The starting design is an 88-residue minibinder modelled against lysozyme.

Target sequence: MSKIIQILTYEEGYKDRPYIDTEGYPTVACGIVIGPKDASLVNYQFTVPKTVGDIWMQKMLDDKIQLMNTRPSIVAALKQCNPARADVLYSMAYQLGVDGLAAFKNTLVMISNGHFDGAAEGMLSSLWARQTPQRAKRLAQVMRSGTYDAYQGVI

Starting binder: MDREGFRAEFRFFGPDGRAYADLEANEPLDDDDLAELAADFAEILENQEEAERVLRRIARKFGDKIRSIRIRFGRRSVTVRLPDLLRR

Here is the predicted structure of the unmutated complex.
């Protein structure tokens, strides 16, 4: 069974009130941008209970999945994934966008051929892994093993 | 005072949004250099797994001309200082 909402909650963190993210965008819940860069938080005074935020995150993920299904390389990779490995691709698409995930061309080919150790190495050689090394390490372990062991105790 | 940089920005479009590469340089880059850099940035954005190799190629050719490169996709960015790429 997929654990993508728990993974995204752990990796993105949940904030029930708006905040300014590291790129200067007003943001709420699990990294949902709600306004333009450098907006003033005085205009964003509300609370999103976690149960509402989870529904919102699932809707945004569903939109990402629809876009993922338009990319043959991603579809081919997903066909070889158990639920844990599929969640890796969903997490990456949520964080990077579908185009960002699609730029993992060698990784997606390796996944589509069942070469999960090579796919994990490809993930770790990326600019994405340089930017978020611990998240990339956890997701690469899920890709390599096909289990959620990298998240044991935290999801 | 002459530490003011020169900036160039390269925009790339995809189905779910834009990606950008931008740089700061110590001096203006000519049109041939800018065209080569645009192709290099497109390669990075199309294949992140080759990004470090391509960035090292840029660093070797453009040495001290370029101070830093920033690549943005989605809400994420990476800034790389070229001298750091040339360290062993």
């Amino acid at each position: 069974m997929s654990k993508i909402i728990q993974i995204l909650t752990y990796e993105e963190g949940y904030k029930d009130r708006p905040y300014i993210d590291t790129e200067g965008y007003p943001t709420v819940a699990c990294g949902i941008v709600i306004g333009p860069k450098d907006a003033s938080l005085v205009n964003y005074q509300f609370t999103v209970p976690k149960t509402v935020g989870d529904i919102w995150m699932q809707k945004m993920l569903d939109d990402k999945i629809q876009l993922m299904n338009t990319r043959p390389s991603i579809v081919a990779a997903l066909k070889q994934c158990n639920p844990a490995r599929a969640d890796v691709l969903y997490s990456m698409a949520y964080q990077l966008g579908v185009d960002g995930l699609a730029a993992f061309k060698n990784t997606l080919v390796m996944i589509s051929n069942g070469h999960f150790d090579g796919a994990a190495e490809g993930m770790l050689s990326s600019l994405w892994a340089r930017q978020t090394p611990q998240r990339a390490k956890r997701l690469a372990q899920v890709m390599r093993s096909g289990t959620y062991d990298a998240y044991q105790g935290v999801i | 005072m002459d530490r003011e940089g020169f900036r160039a920005e390269f925009r790339f479009f995809g189905p779910d949004g834009r990606a950008y590469a931008d740089l700061e340089a110590n001096e203006p880059l000519d049109d041939d250099d800018l065209a080569e850099l645009a192709a290099d940035f497109a390669e990075i954005l199309e294949n992140q797994e080759e990004a470090e190799r391509v960035l090292r190629r840029i660093a070797r050719k453009f040495g001290d001309k370029i101070r830093s490169i920033r690549i943005r996709f989605g809400r994420r960015s990476v800034t790389v200082r070229l001298p750091d790429l040339l360290r062993r």

The binder's loop between helices 1 and 2 lies against target residues Ala103 to Thr107. Strands 3 and 4 cover target Leu96 and Leu127, while binder Arg75 forms a salt bridge with target Asp21. All structures and binding effects here are computed rather than measured, and may be mistaken.

## Candidate 1: Leu45Pro + Glu46Gln

The sequence containing Leu45Pro + Glu46Gln is predicted to bind far more loosely than the start, our first incumbent. In helix 1, Leu45 grazes target Ala103 and the Glu46 backbone hydrogen-bonds to target Lys105. The candidate cannot be placed reliably. Proline may disrupt the helix, though either replacement could be responsible.

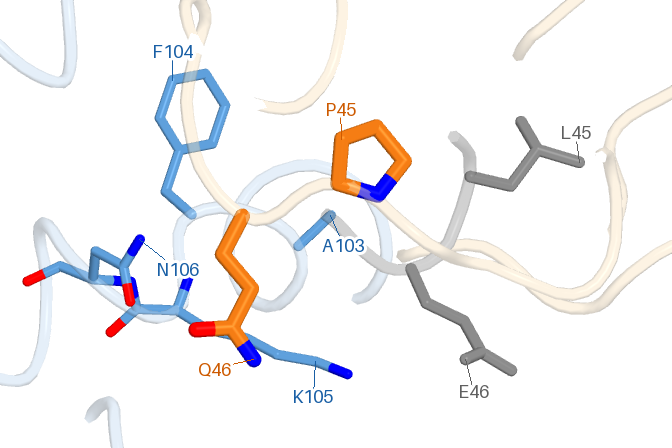
Leu45Pro + Glu46Gln overlaid on the earlier pose near target Ala103 and Lys105, with old side chains gray, new ones orange and target residues blue. In every panel, a dashed line is a polar contact in that particular model; the text goes by what most predictions agree on, which may be fewer bonds.

## Candidate 2: Gln48Asn + Glu49Asp

If Gln48Asn + Glu49Asp goes ahead, the incumbent is expected to be far outperformed. Both loop side chains shorten by a carbon, keeping their hydrogen bonds, and Asn48 adds packing and a hydrogen bond with target Leu127. A closer fit may explain why binder Ala51 and Glu52 now reach target Ser126 and Ser125. Both replacements carry forward.

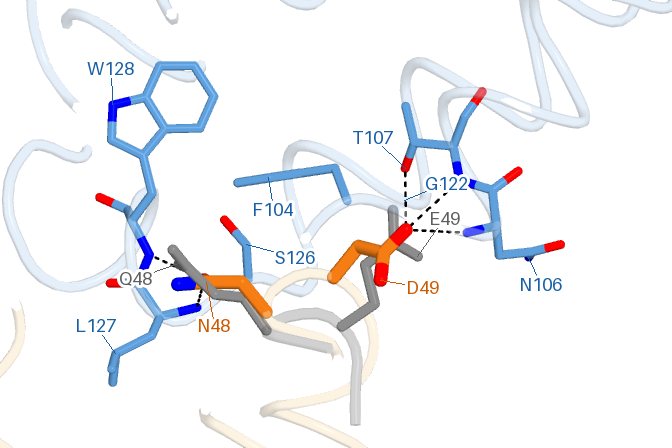
Gln48Asn + Glu49Asp beside target Phe104, Thr107 and Leu127.

## Candidate 3: Asp49Glu

Incorporating Asp49Glu is predicted to reduce affinity sharply. Glutamate still bonds to the target backbone, but binder Ala51 and Glu52 lose their new contacts. This reversal isolates position 49, suggesting that length matters even at equal charge. Asp49 stays.

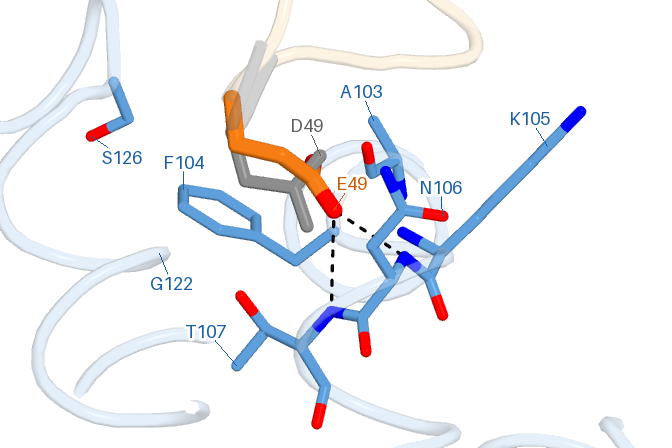
Asp49Glu beside target Lys105, Asn106 and Thr107.

## Candidate 4: Leu85Val

With Leu85Val, the sequence is predicted to bind about as tightly. Leu85, in helix 3, only brushes target Arg130. Valine makes no lasting contact, while binder Leu55 now meets that arginine. The incumbent stays.

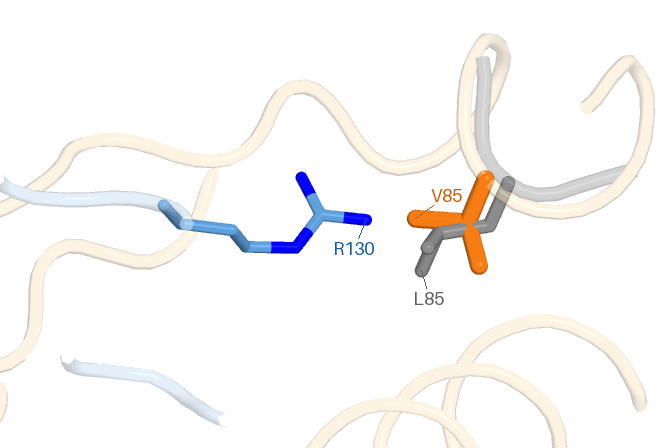
Leu85Val near target Arg130.

## Candidate 5: Asn48Val + Asp49Gln

Against Asn48Val + Asp49Gln, the incumbent remains by far the better predicted binder. No dependable binding arrangement emerges. Valine lacks asparagine's hydrogen-bonding side chain, and glutamine is longer than aspartate and neutral, so either could undo the loop's bonds to the target backbone.

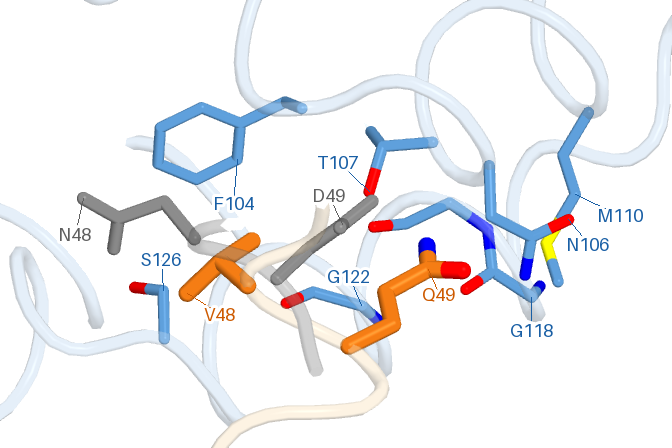
Asn48Val + Asp49Gln overlaid on the earlier pose near target Phe104 and Thr107.

## Candidate 6: Ala25Val + Arg88Glu

Incorporating Ala25Val + Arg88Glu boosts predicted affinity. Position 25, in strand 2, has no lasting target contact either way. At the binder's tail, Glu88 forms a salt bridge with target Arg130, which the old arginine would tend to repel. Binder Arg76 also gains contacts with target Gln95 and Gln131. Charge pairing is a plausible cause, but neither replacement is tested alone. Both carry forward.

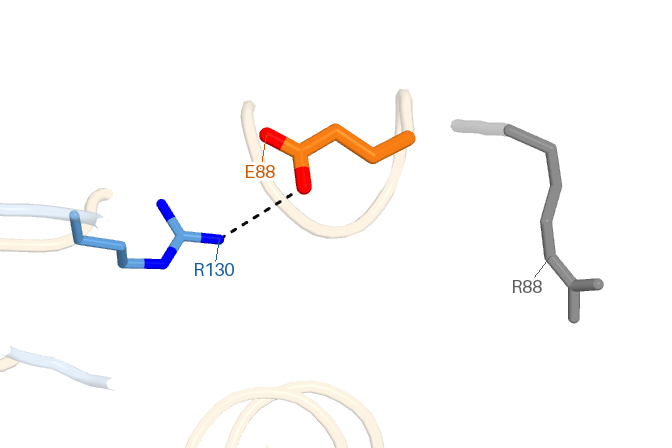
Arg88Glu beside target Arg130.

## Candidate 7: Asp16Leu

The sequence containing Asp16Leu is modelled as binding more loosely. The incumbent's loop residue Asp16 has no stable target partner. Leucine reaches target Gly100, but binder Phe73 loses target Trp128, and binder Arg76 trades its recent gains for target Thr132. The losses may outweigh the new packing, and Asp16 stays.

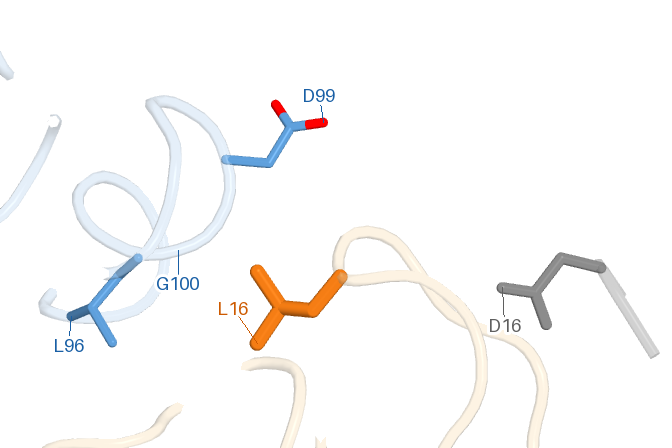
Asp16Leu near target Asp99 and Gly100, with the old binder overlaid on the new pose.

## Candidate 8: Glu27Arg

If Glu27Arg goes ahead, the incumbent is predicted to be outperformed. Neither side chain at this loop position engages the target, so the effect appears indirect. Binder Phe73 gains packing against target Leu96, Gly100 and Ala103, while binder Arg76 loses its recent contacts. How the replacement causes this is unclear, but it carries forward.

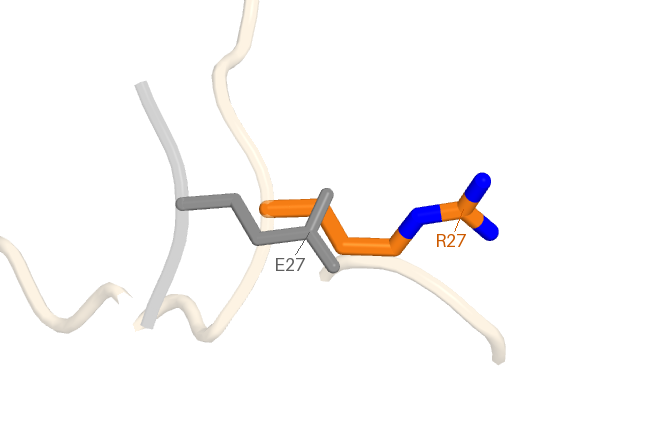
Glu27Arg, with no target residue close enough to draw.

## Candidate 9: Ser77Ala

Incorporating Ser77Ala leaves predicted affinity about the same. Both residues merely skim target Gln131 from strand 4, so the hydroxyl seems dispensable. The incumbent keeps serine.

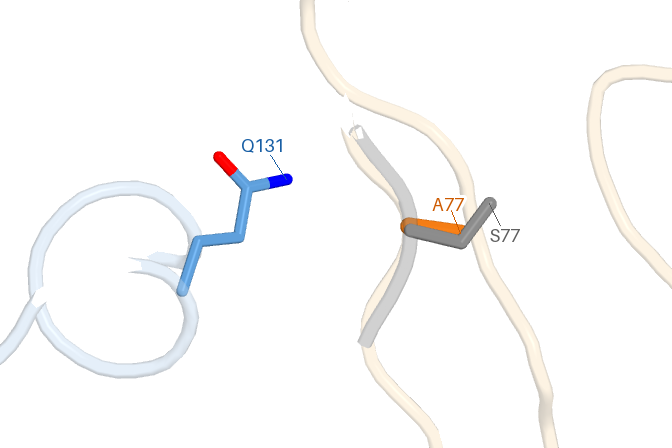
Ser77Ala beside target Gln131.

## Candidate 10: Asn47Arg + Phe73Arg

The sequence containing Asn47Arg + Phe73Arg is expected to bind far more loosely. In the loop, Arg47 rests against target Lys105, which asparagine only grazes. In strand 3, however, Arg73 abandons the patch that phenylalanine covers, including target Leu96, Phe104, Leu127 and Trp128. A charge probably suits this greasy surface poorly, though the replacements are not separated. Neither is kept.

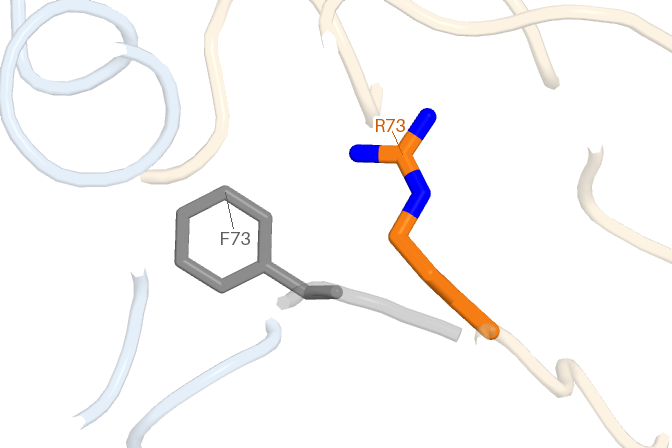
Phe73Arg, with the old binder overlaid on the new pose and no target residue near enough to draw.

## Candidate 11: Glu46Arg

Against Glu46Arg, the incumbent stays much the better predicted binder. The candidate has no trustworthy placement. Glu46 bonds to target Lys105 through its backbone, so that contact alone does not explain the result. Losing an acid near the positive lysine may contribute.

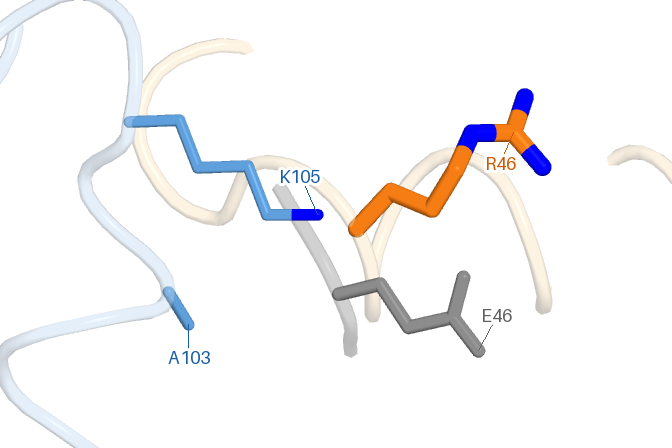
Glu46Arg overlaid on the earlier pose near target Ala103 and Lys105.

## Candidate 12: Phe12Tyr + Asn26Arg

Incorporating Phe12Tyr + Asn26Arg reduces computed affinity. These positions, in strand 1 and a loop, make no persistent target contact before or after. Yet binder Phe73 loses target Gly100, Ala103 and Phe104, suggesting an indirect shift. Both replacements are dropped.

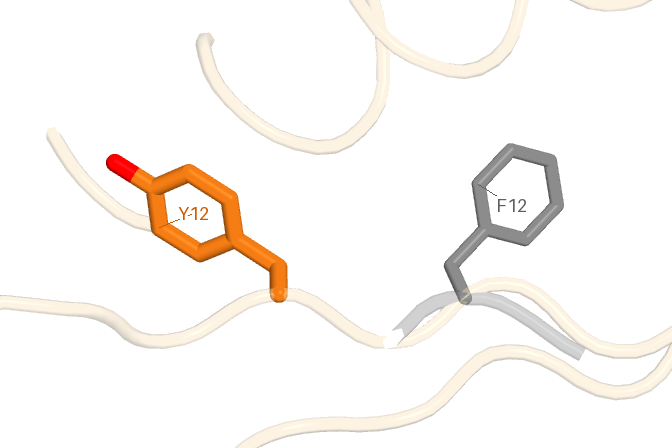
Phe12Tyr, with the old binder overlaid on the new pose and no target residue within drawing range.

## Candidate 13: Val80Ile

The sequence containing Val80Ile is predicted to bind much more loosely. Either side chain lies against target Arg130 from strand 4. With isoleucine, though, binder Ala51 loses its backbone bond to target Ser125, and binder Phe73 loses target Ala103 and Trp128. The extra carbon may nudge the surfaces apart. Val80 stays.

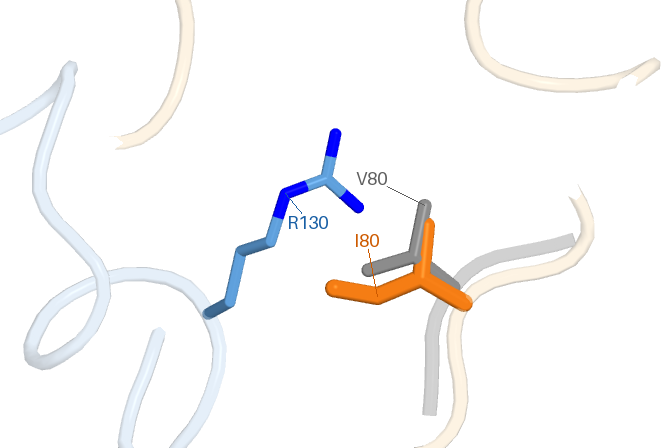
Val80Ile beside target Arg130.

## Candidate 14: Phe73Thr + Ser77Ala

If Phe73Thr + Ser77Ala goes ahead, the incumbent is expected to remain far the better binder. Thr73 hydrogen-bonds to target Gln131 but gives up the ring's broad hydrophobic packing, while Ala77 remains peripheral. Since Ser77Ala alone changes little, losing the ring is the likely cause. The pair is discarded.

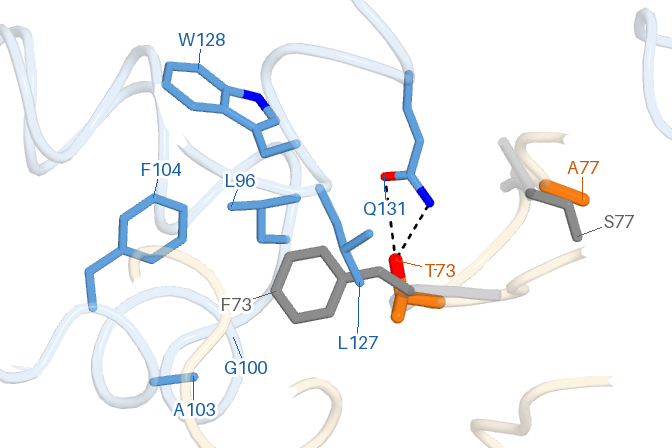
Phe73Thr + Ser77Ala with target Leu96, Phe104, Trp128 and Gln131.

## Candidate 15: Glu46Arg + Glu52Asp

Incorporating Glu46Arg + Glu52Asp greatly reduces predicted affinity, leaving no credible pose. In helix 2, Glu52 contacts target Ser125 and forms a salt bridge with target Arg130. Aspartate might fall short, but Glu46Arg alone gives a similar result, so the effect of Glu52Asp is unknown. Neither is kept.

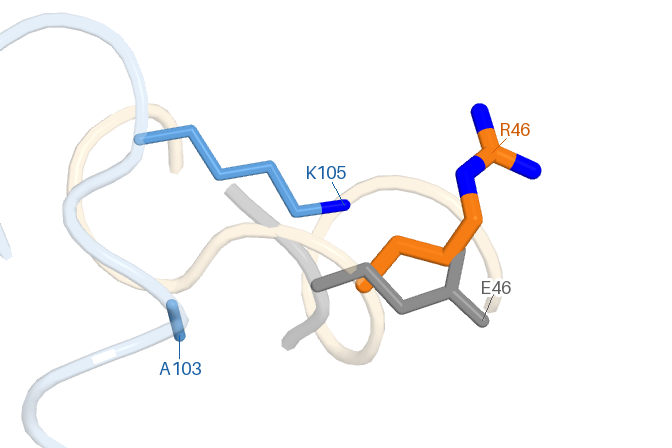
Glu46Arg from this pair, overlaid on the earlier pose near target Ala103 and Lys105.

## Candidate 16: Val78Ala

With Val78Ala, the sequence is modelled as binding far more loosely. Valine, in strand 4, presses against target Leu127 and Arg130, which alanine scarcely reaches. Binder Phe73 also loses target Phe104, Leu127 and Trp128, suggesting that valine helps seat the ring. Val78 stays.

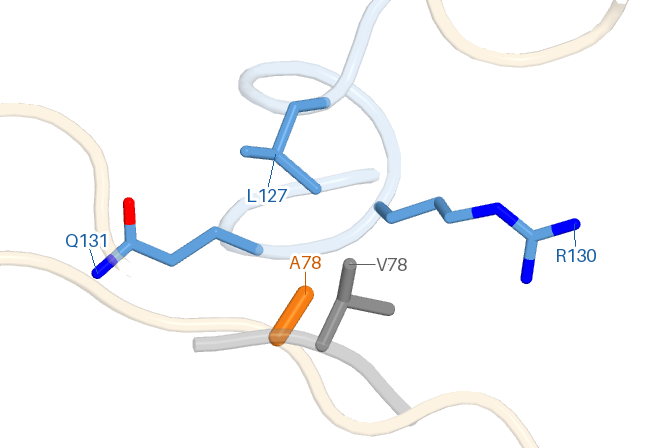
Val78Ala near target Leu127, Arg130 and Gln131.

## Candidate 17: Asp49Asn + Arg75Lys

Against Asp49Asn + Arg75Lys, the incumbent is again much the better predicted binder. Asn49 keeps the loop's hydrogen bonds but lacks the negative charge that suits backbone NH groups. In the other loop, Lys75 loses arginine's salt bridge to target Asp21 and its packing against target Tyr25 and Val33. Either change could be responsible, and neither is kept.

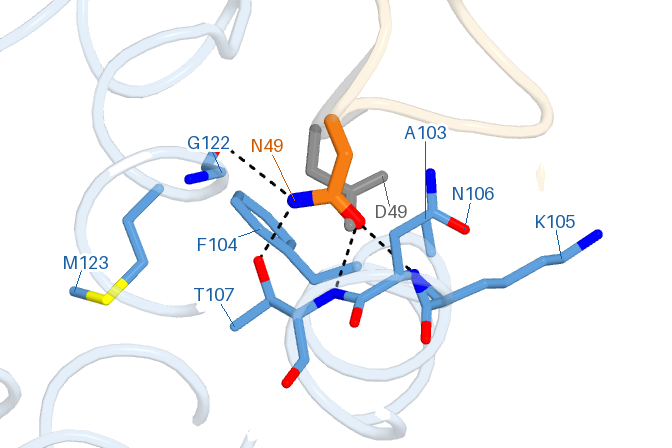
Asp49Asn beside target Lys105, Asn106, Thr107 and Gly122.

## The resulting design

The best design is candidate 8, carrying Ala25Val + Glu27Arg + Gln48Asn + Glu49Asp + Arg88Glu. It is predicted to bind far better than the start, with a confidently modelled interface.

Final binder: MDREGFRAEFRFFGPDGRAYADLEVNRPLDDDDLAELAADFAEILENNDEAERVLRRIARKFGDKIRSIRIRFGRRSVTVRLPDLLRE

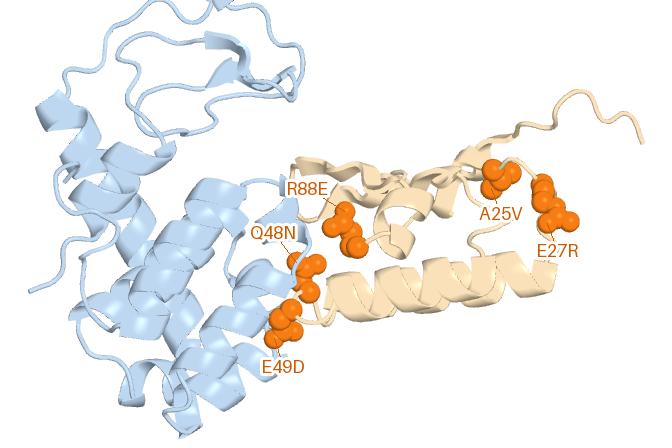
The final complex, with the target pale blue, the binder pale orange and side chains that differ from the start as orange spheres.

## What this lysozyme wants

The predictions favor short polar side chains in the binder's central loop: Asn48 against the backbone of target Leu127 and Trp128, and especially Asp49 against target Lys105 to Thr107. They also favor an aromatic Phe73 on the target's hydrophobic patch, supported by valines at binder positions 78 and 80. Around this core, the preferred binder keeps Glu46 near target Lys105, Glu52 paired with target Arg130, and Arg75 paired with target Asp21, although the last two are never tested alone.

The binder changes to avoid, by these predictions, are lengthening position 49, making 73 polar, shrinking 78, enlarging 80 and putting arginine at 46. Positions 77 and 85 tolerate modest trimming. Replacements away from the interface deserve attention too, since their computed gains and losses often track how fully Phe73 settles against the target.